The target is an SMI1 / KNR4 family (SUKH-1) protein from Chitinophagaceae.

Target sequence: MDKLSQIEWEDKILLPQIYKDFYRRCSRSIPAGLVGTDLRNYYPDLNKGAIELLEDDGAEIFLDSNDFVFMMHQGYMFWYFKADGNPDPIVFGYHENRLEPDNMGCFSNFIKEFL

Starting nanobody, numbered sequentially along the chain: QVQLQESGGGLVQAGGSLRLSCAASGSTGRIYNAGWYRQAPGKQREFVAISFLGRIYYAGSVKGRFTISRDNAKNTVYLQMNSLEPEDTAVYYCNVVIDYGEYWGQGTQVTVSA

The predicted pose of the binder on its target:
Amino acid sequence: MDKLSQIEWEDKILLPQIYKDFYRRCSRSIPAGLVGTDLRNYYPDLNKGAIELLEDDGAEIFLDSNDFVFMMHQGYMFWYFKADGNPDPIVFGYHENRLEPDNMGCFSNFIKEFL
Amino acid sequence: QVQLQESGGGLVQAGGSLRLSCAASGSTGRIYNAGWYRQAPGKQREFVAISFLGRIYYAGSVKGRFTISRDNAKNTVYLQMNSLEPEDTAVYYCNVVIDYGEYWGQGTQVTVSA
Repeated sequence: MDKLSQIEWEDKILLPQIYKDFYRRCSRSIPAGLVGTDLRNYYPDLNKGAIELLEDDGAEIFLDSNDFVFMMHQGYMFWYFKADGNPDPIVFGYHENRLEPDNMGCFSNFIKEFL
Repeated sequence: QVQLQESGGGLVQAGGSLRLSCAASGSTGRIYNAGWYRQAPGKQREFVAISFLGRIYYAGSVKGRFTISRDNAKNTVYLQMNSLEPEDTAVYYCNVVIDYGEYWGQGTQVTVSA
């Protein structure tokens, strides 16, 4: 079972193909702009880290079982999308003490800046 | 070999201003991402200002008072700190992504007296 299939099985989610392509692309060669970020390729507990940040901030944001955190930056920022069958989901971003998520646009547009 | 030179810290009265600099040498590449972080005694490190993936983020406690900028020709990142308060007292660290590497400064002390 490859790592993407293991993530889908363990988290009971279906990941969009565009995210899987991004994951595989980053496994081969990390884009320069993503050096120093935490990606699922190397950090399986990103949802846990995001929840801890939200709790530390006292944020009233709830990440449910369909919310998939795919990237974190040094424990101060994370990005997620809802794994709900949308092939090009909206990316939400959060940073320390923001207390509400920011809409970053659809995944395809979000990743263009660093691919 | 990339090296970071931090400067501009020191002692200042409340209401004053400081400009921190973080110069990356030993590289001909460009800075992709940069940030300033701080750690006060007995506290966890927190972000202050980050330039990341084409966007700029500020911690709520410094927004409107601090400005991150950079001079790509000099591979230098700046933090302009205005209207300083005693609560801004900390060691400030720069973080830079350049040449497919991530680098941290040694830290510079900023002390704001009442």

All structures and outcomes here are computed predictions, and none has been verified by measurement.

The first mutant combines Y32S in CDR1 with L53G, Y57K and Y58W in CDR2, and is predicted to weaken binding severely. In the starting nanobody, Y32 rests on target A32 and G33, L53 on G33, L34 and F114, and Y57 on M77 and H95. Stripping several hydrophobic contacts together may be too much, but the mutant cannot be placed reliably, and no single substitution can be blamed.

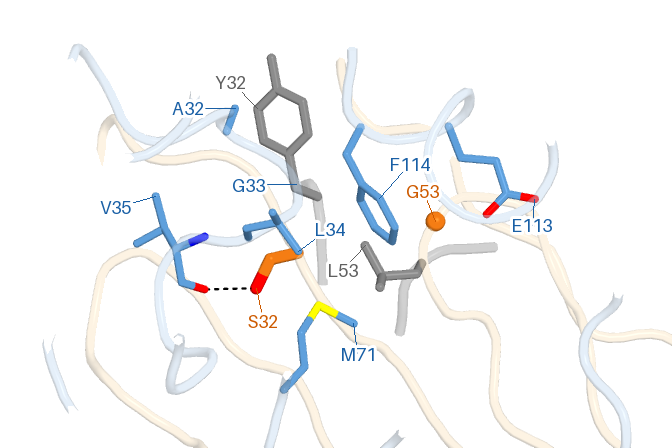
L53G and Y32S near target A32, G33, L34 and F114, with old side chains gray, new ones orange and target residues blue. Only one of the repeated predictions is pictured each time, with dashes for its possible hydrogen bonds; some don't hold up in repeat predictions, and the text doesn't count them.

Y100R, in CDR3, is predicted to be neutral. Arginine keeps the tyrosine's contact with target A32 and adds a hydrogen bond to the I30 backbone, without evident net gain. The starting design remains the incumbent, the best so far.

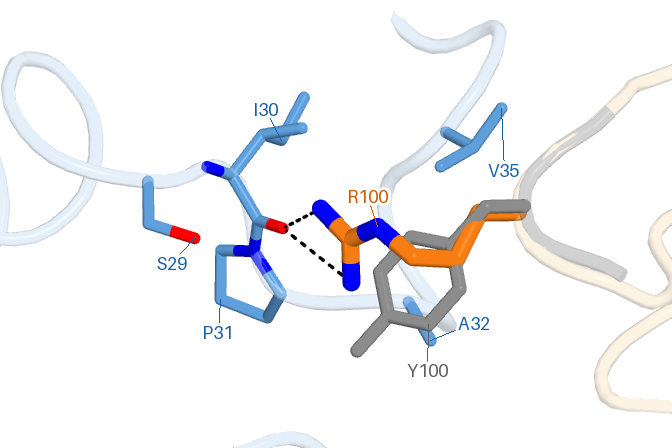
Y100R beside target I30, P31 and A32.

With L53Y, R55V, N95K and E102N together, the nanobody is expected to be a much weaker binder. The substitutions alter CDR2 residues lying against target L34, F114 and M104, and replace E102, which hydrogen-bonds to target Q74. No dependable binding mode emerges to separate their effects.

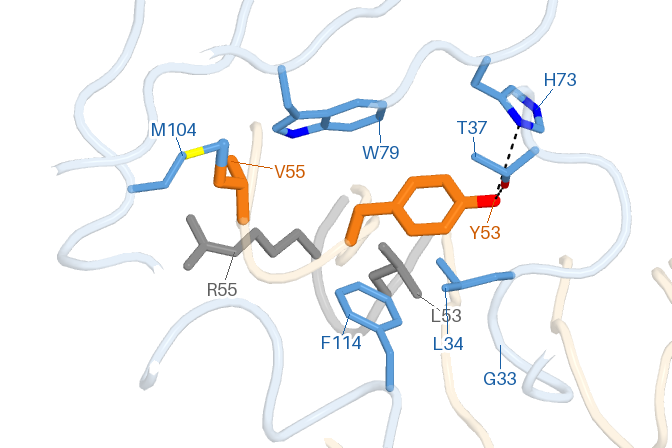
L53Y and R55V with target G33, L34, M104 and F114.

N95Y, at the base of CDR3, is predicted to strengthen binding. The asparagine only grazes target Q74, whereas the larger ring reaches H73, probably filling underused space. The framework adjusts: Y37 shifts a hydrogen bond from target H73 to Y76, while R45 loses its backbone bond to Y76 and W104 its contact with Q74. This mutant becomes the incumbent.

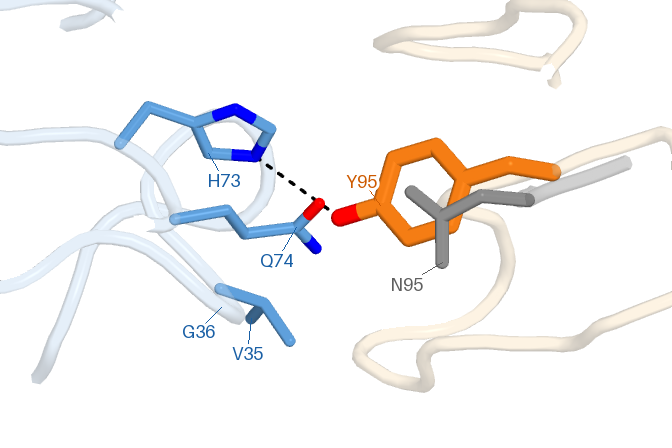
N95Y next to target H73 and Q74.

Adding N33V, L53Y, Y100W and E102K is predicted to be strongly deleterious. Valine cannot make the side-chain hydrogen bond that binder N33 offers the target G33 backbone, and the other substitutions add bulk or reverse a charge. Without a trustworthy model of the complex, the cause stays open.

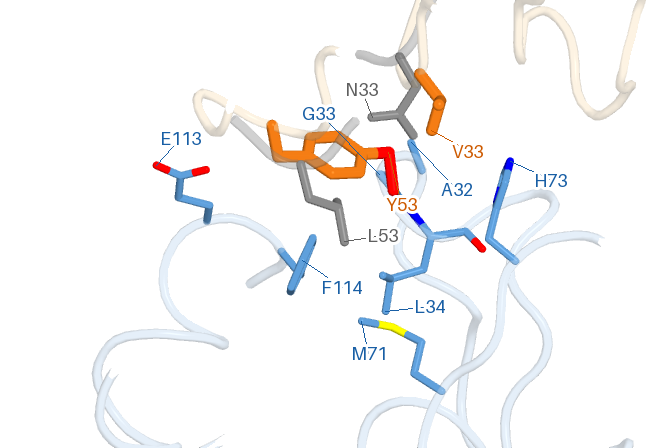
L53Y and N33V near target G33, L34 and F114.

Y100E is predicted to weaken binding. Glutamate still meets target A32, but both it and binder V97 lose touch with V35. Unlike tyrosine or arginine, a carboxylate probably has little to offer this patch of small hydrophobic side chains and backbone carbonyls.

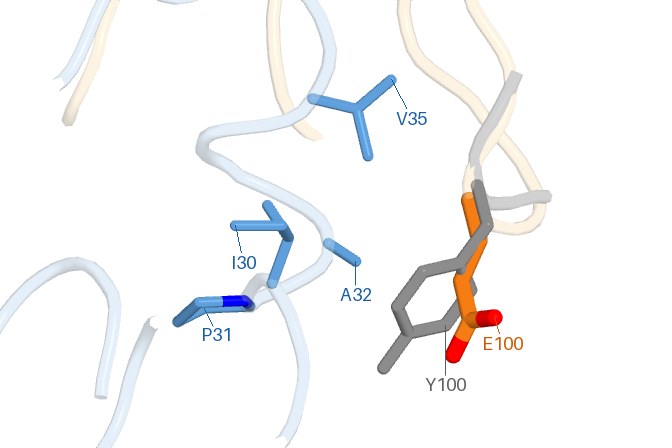
Y100E with target I30, A32 and V35.

G54H, in CDR2, is also expected to give a weaker binder. The glycine has no persistent target contact, and histidine merely brushes E113. Binder F52 gains target T37 while L53 loses G33, suggesting that the loop shifts to accommodate a ring that contributes little.

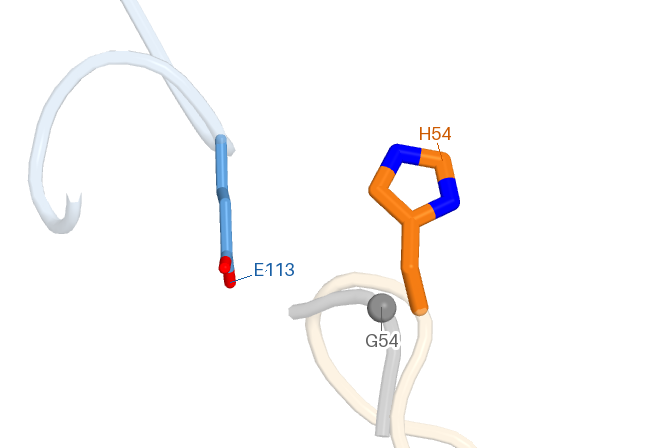
G54H beside target E113.

F52Y is predicted to be deleterious. The CDR2 ring stays against target H73 and W79, and the tyrosine even hydrogen-bonds to T37, so the contacts do not explain the loss. Burying a hydroxyl here may cost more than the bond returns.

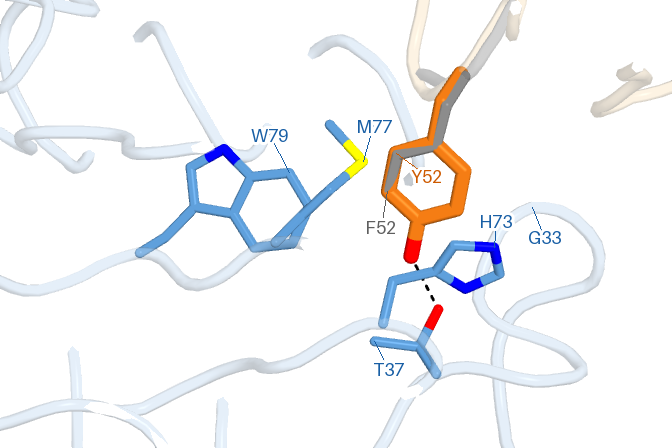
F52Y among target T37, H73 and W79.

For E102I, in CDR3, the prediction is much weaker binding. Isoleucine settles against target V35 and G36, which the glutamate only skims along with Q74. Elsewhere, binder R45 regains its bond to target Y76, Y37 loses its own, and L53 leaves G33. These small exchanges hardly account for so large a drop, though the position may need a polar group.

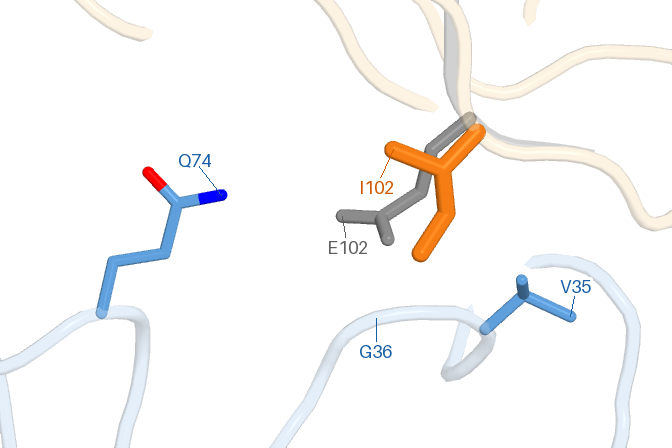
E102I with target V35, G36 and Q74.

The combination of A34T, G54L, Y95N and D99N is predicted to weaken binding greatly. Binder positions 34 and 54 make no lasting contact before or after, and N99 only just reaches target A32. Reverting Y95 gives up the ring against target H73, which probably explains part of the loss. The N95Y mutant remains the incumbent.

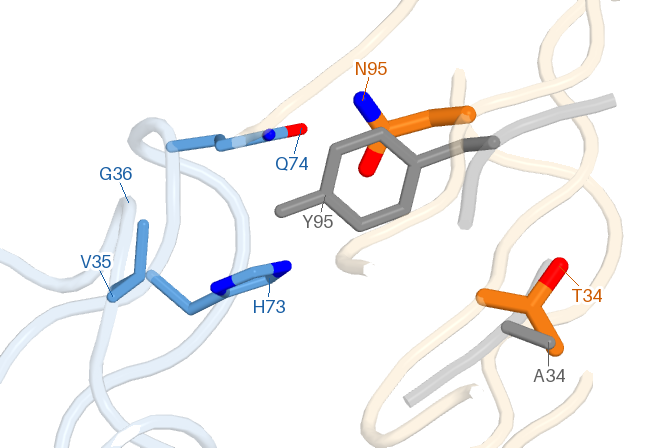
Y95N and A34T near target H73 and Q74.

On its own, L53G is predicted to leave binding about unchanged. The leucine's packing against target G33, L34 and F114 disappears, but its neighbors seem to compensate: F52 reaches F114, R55 hydrogen-bonds to the target M104 backbone, and Y57 trades H95 for M104. The substitution is not kept at this point.

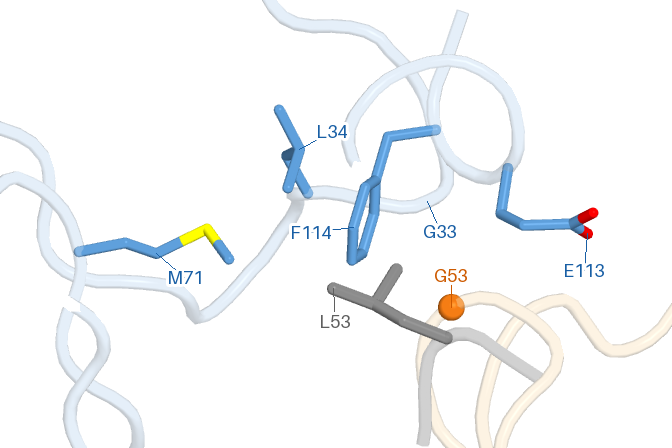
L53G with target G33, L34 and F114.

N33Q, L53G, G54N and Y100R together are predicted to be beneficial. The longer Q33 keeps the hydrogen bond to the target G33 backbone and adds bonds to the V35 backbone and H73. Binder N54 lies against target E113 and bonds to it through the backbone, while R100 bonds to the I30 backbone. With the leucine gone, binder F52 extends its contacts to T37, M71 and F114.

L53G and Y100R are each predicted to be neutral alone, which points toward positions 33 and 54 or to cooperation, without settling the credit. All four pass into the new incumbent.

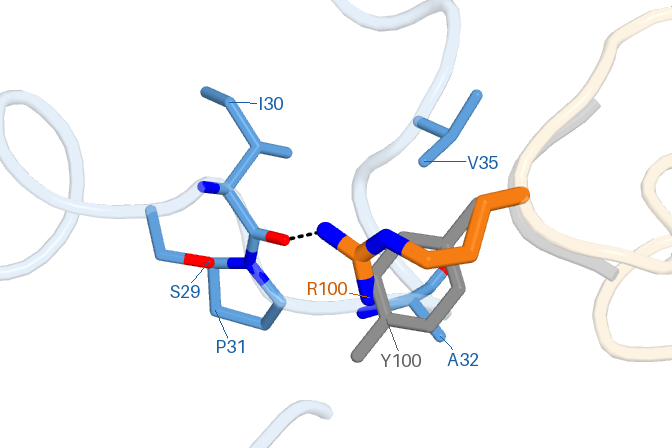
Y100R near target I30, A32 and V35.

I50L, in CDR2, is expected to make a stronger binder. Isoleucine contacts target M77, while leucine spans both M77 and H73, and framework F47 now meets M77 too. Moving the branch one carbon outward apparently fits this surface better at the same volume. L50 joins the incumbent.

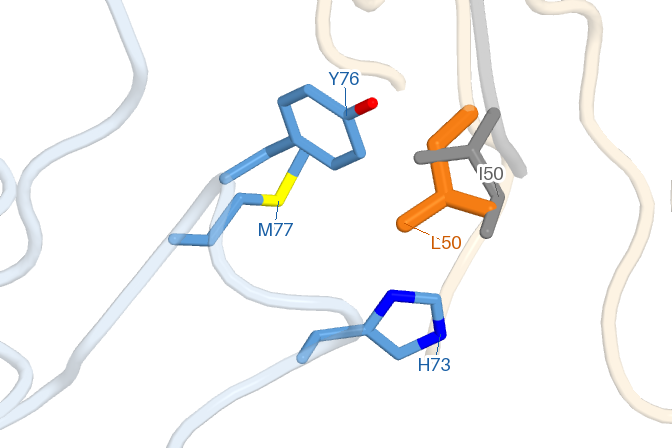
I50L against target H73 and M77.

A large loss of binding is predicted for N54S, R55Y, Y57F and V97Y combined. In the incumbent, N54 engages target E113, R55 forms a salt bridge to E113 and bonds to the M104 backbone, Y57 covers M77, W79 and M104, and V97 meets V35. Losing the salt bridge is one plausible cause, but the mutant finds no convincing position on the target.

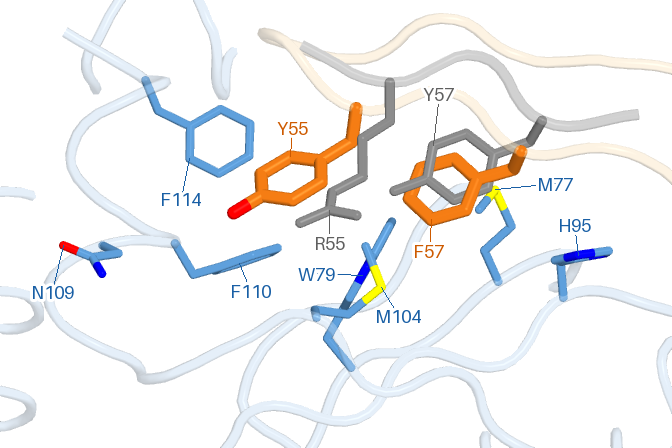
R55Y and Y57F with target M77, W79 and M104.

L50Y is predicted to be highly deleterious. Tyrosine touches the same target residues, H73 and M77, but seems to crowd its neighbors. Although binder Y37 gains H73, both Q33 and F52 lose it, and Y95 loses a hydrogen bond to target Q74.

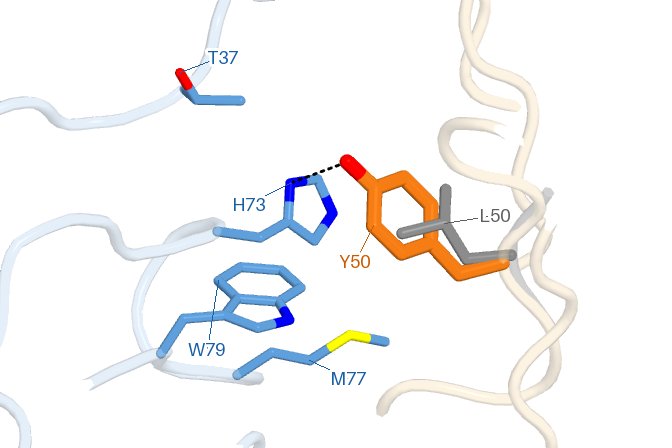
L50Y with target H73, M77 and W79.

Shortening the CDR1 glutamine with Q33S is predicted to weaken binding. Serine scarcely reaches target G33, and the hydrogen bonds to G33, V35 and H73 all go. Length as well as polarity appears to matter here.

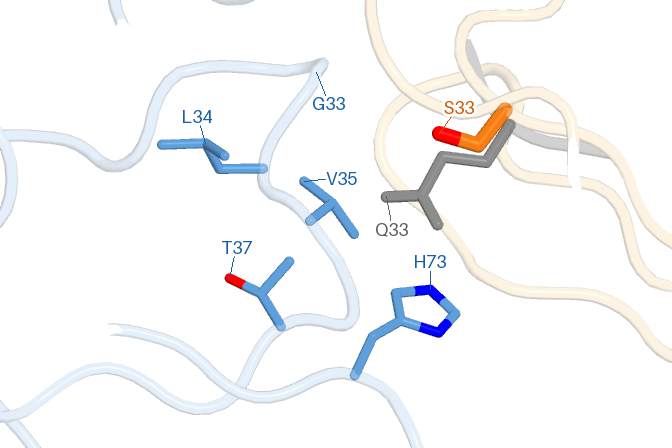
Q33S near target G33, V35 and H73.

F52I is expected to produce a far weaker binder. The phenylalanine nestles among target L34, T37, M71, H73, W79 and F114. With isoleucine, the nanobody docks differently and this residue ends up by target P87, suggesting that the flat ring anchors the original arrangement.

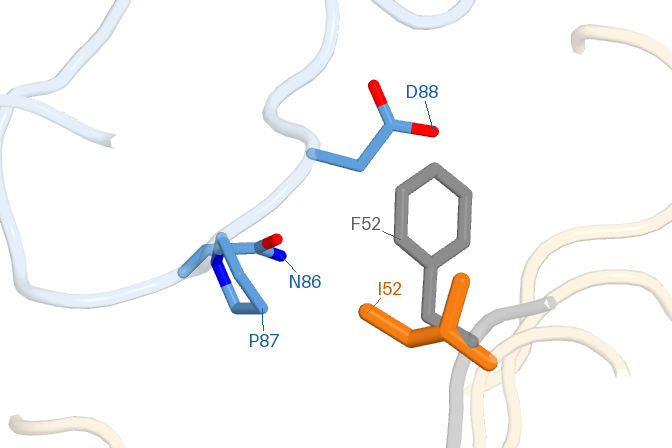
F52I near target N86, P87 and D88, with the old binder laid onto the new pose.

N54R is predicted to be deleterious. Arginine retains the backbone hydrogen bond and packing with target E113, so the contacts give no clear reason. It forms no salt bridge despite the opposite charge, perhaps because binder R55 already serves that acid.

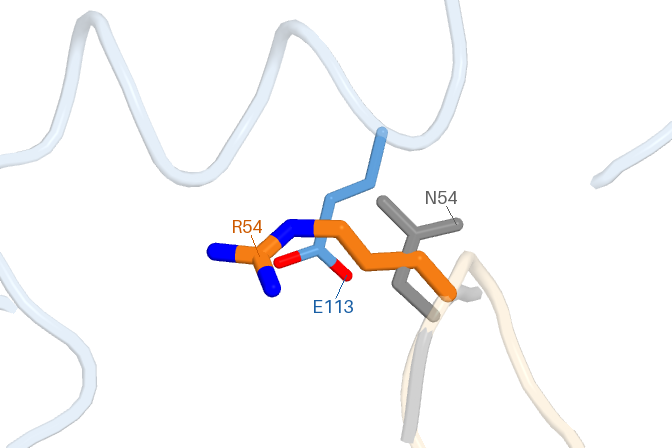
N54R beside target E113.

The best design overall is the incumbent reached with I50L, carrying N33Q, I50L, L53G, G54N, N95Y and Y100R. Its interface is modelled with confidence, and it is expected to be a much stronger binder than the starting nanobody.

Final sequence: QVQLQESGGGLVQAGGSLRLSCAASGSTGRIYQAGWYRQAPGKQREFVALSFGNRIYYAGSVKGRFTISRDNAKNTVYLQMNSLEPEDTAVYYCYVVIDRGEYWGQGTQVTVSA

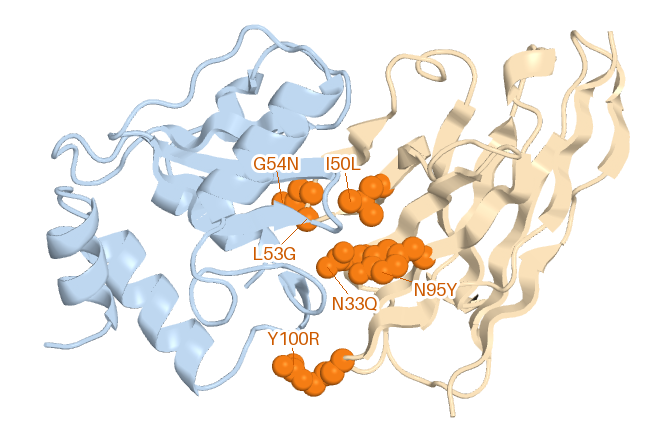
The final complex, with the target pale blue, the binder pale orange and the side chains that differ from the start as orange spheres.

The predictions favor a binder that fits closely around target H73 and the neighboring M71, M77, W79 and F114. That means phenylalanine at binder position 52, leucine at 50 and tyrosine at 95, with F47 and Y57 extending the hydrophobic cover. Around this center, they favor polar groups with the right reach: Q33 for the target's G33 and V35 backbone and H73, N54 and R55 for E113, and E102 for Q74. Position 53 can do without a side chain, and position 100 accepts tyrosine or arginine.

The substitutions predicted to cost binding are a hydroxyl or loss of the ring at binder position 52, tyrosine at 50, a short side chain at 33, histidine or arginine at 54, glutamate at 100 and isoleucine at 102. An added hydrogen bond or hydrophobic contact is not enough by itself, since the favored side chains also suit the space and polarity around them.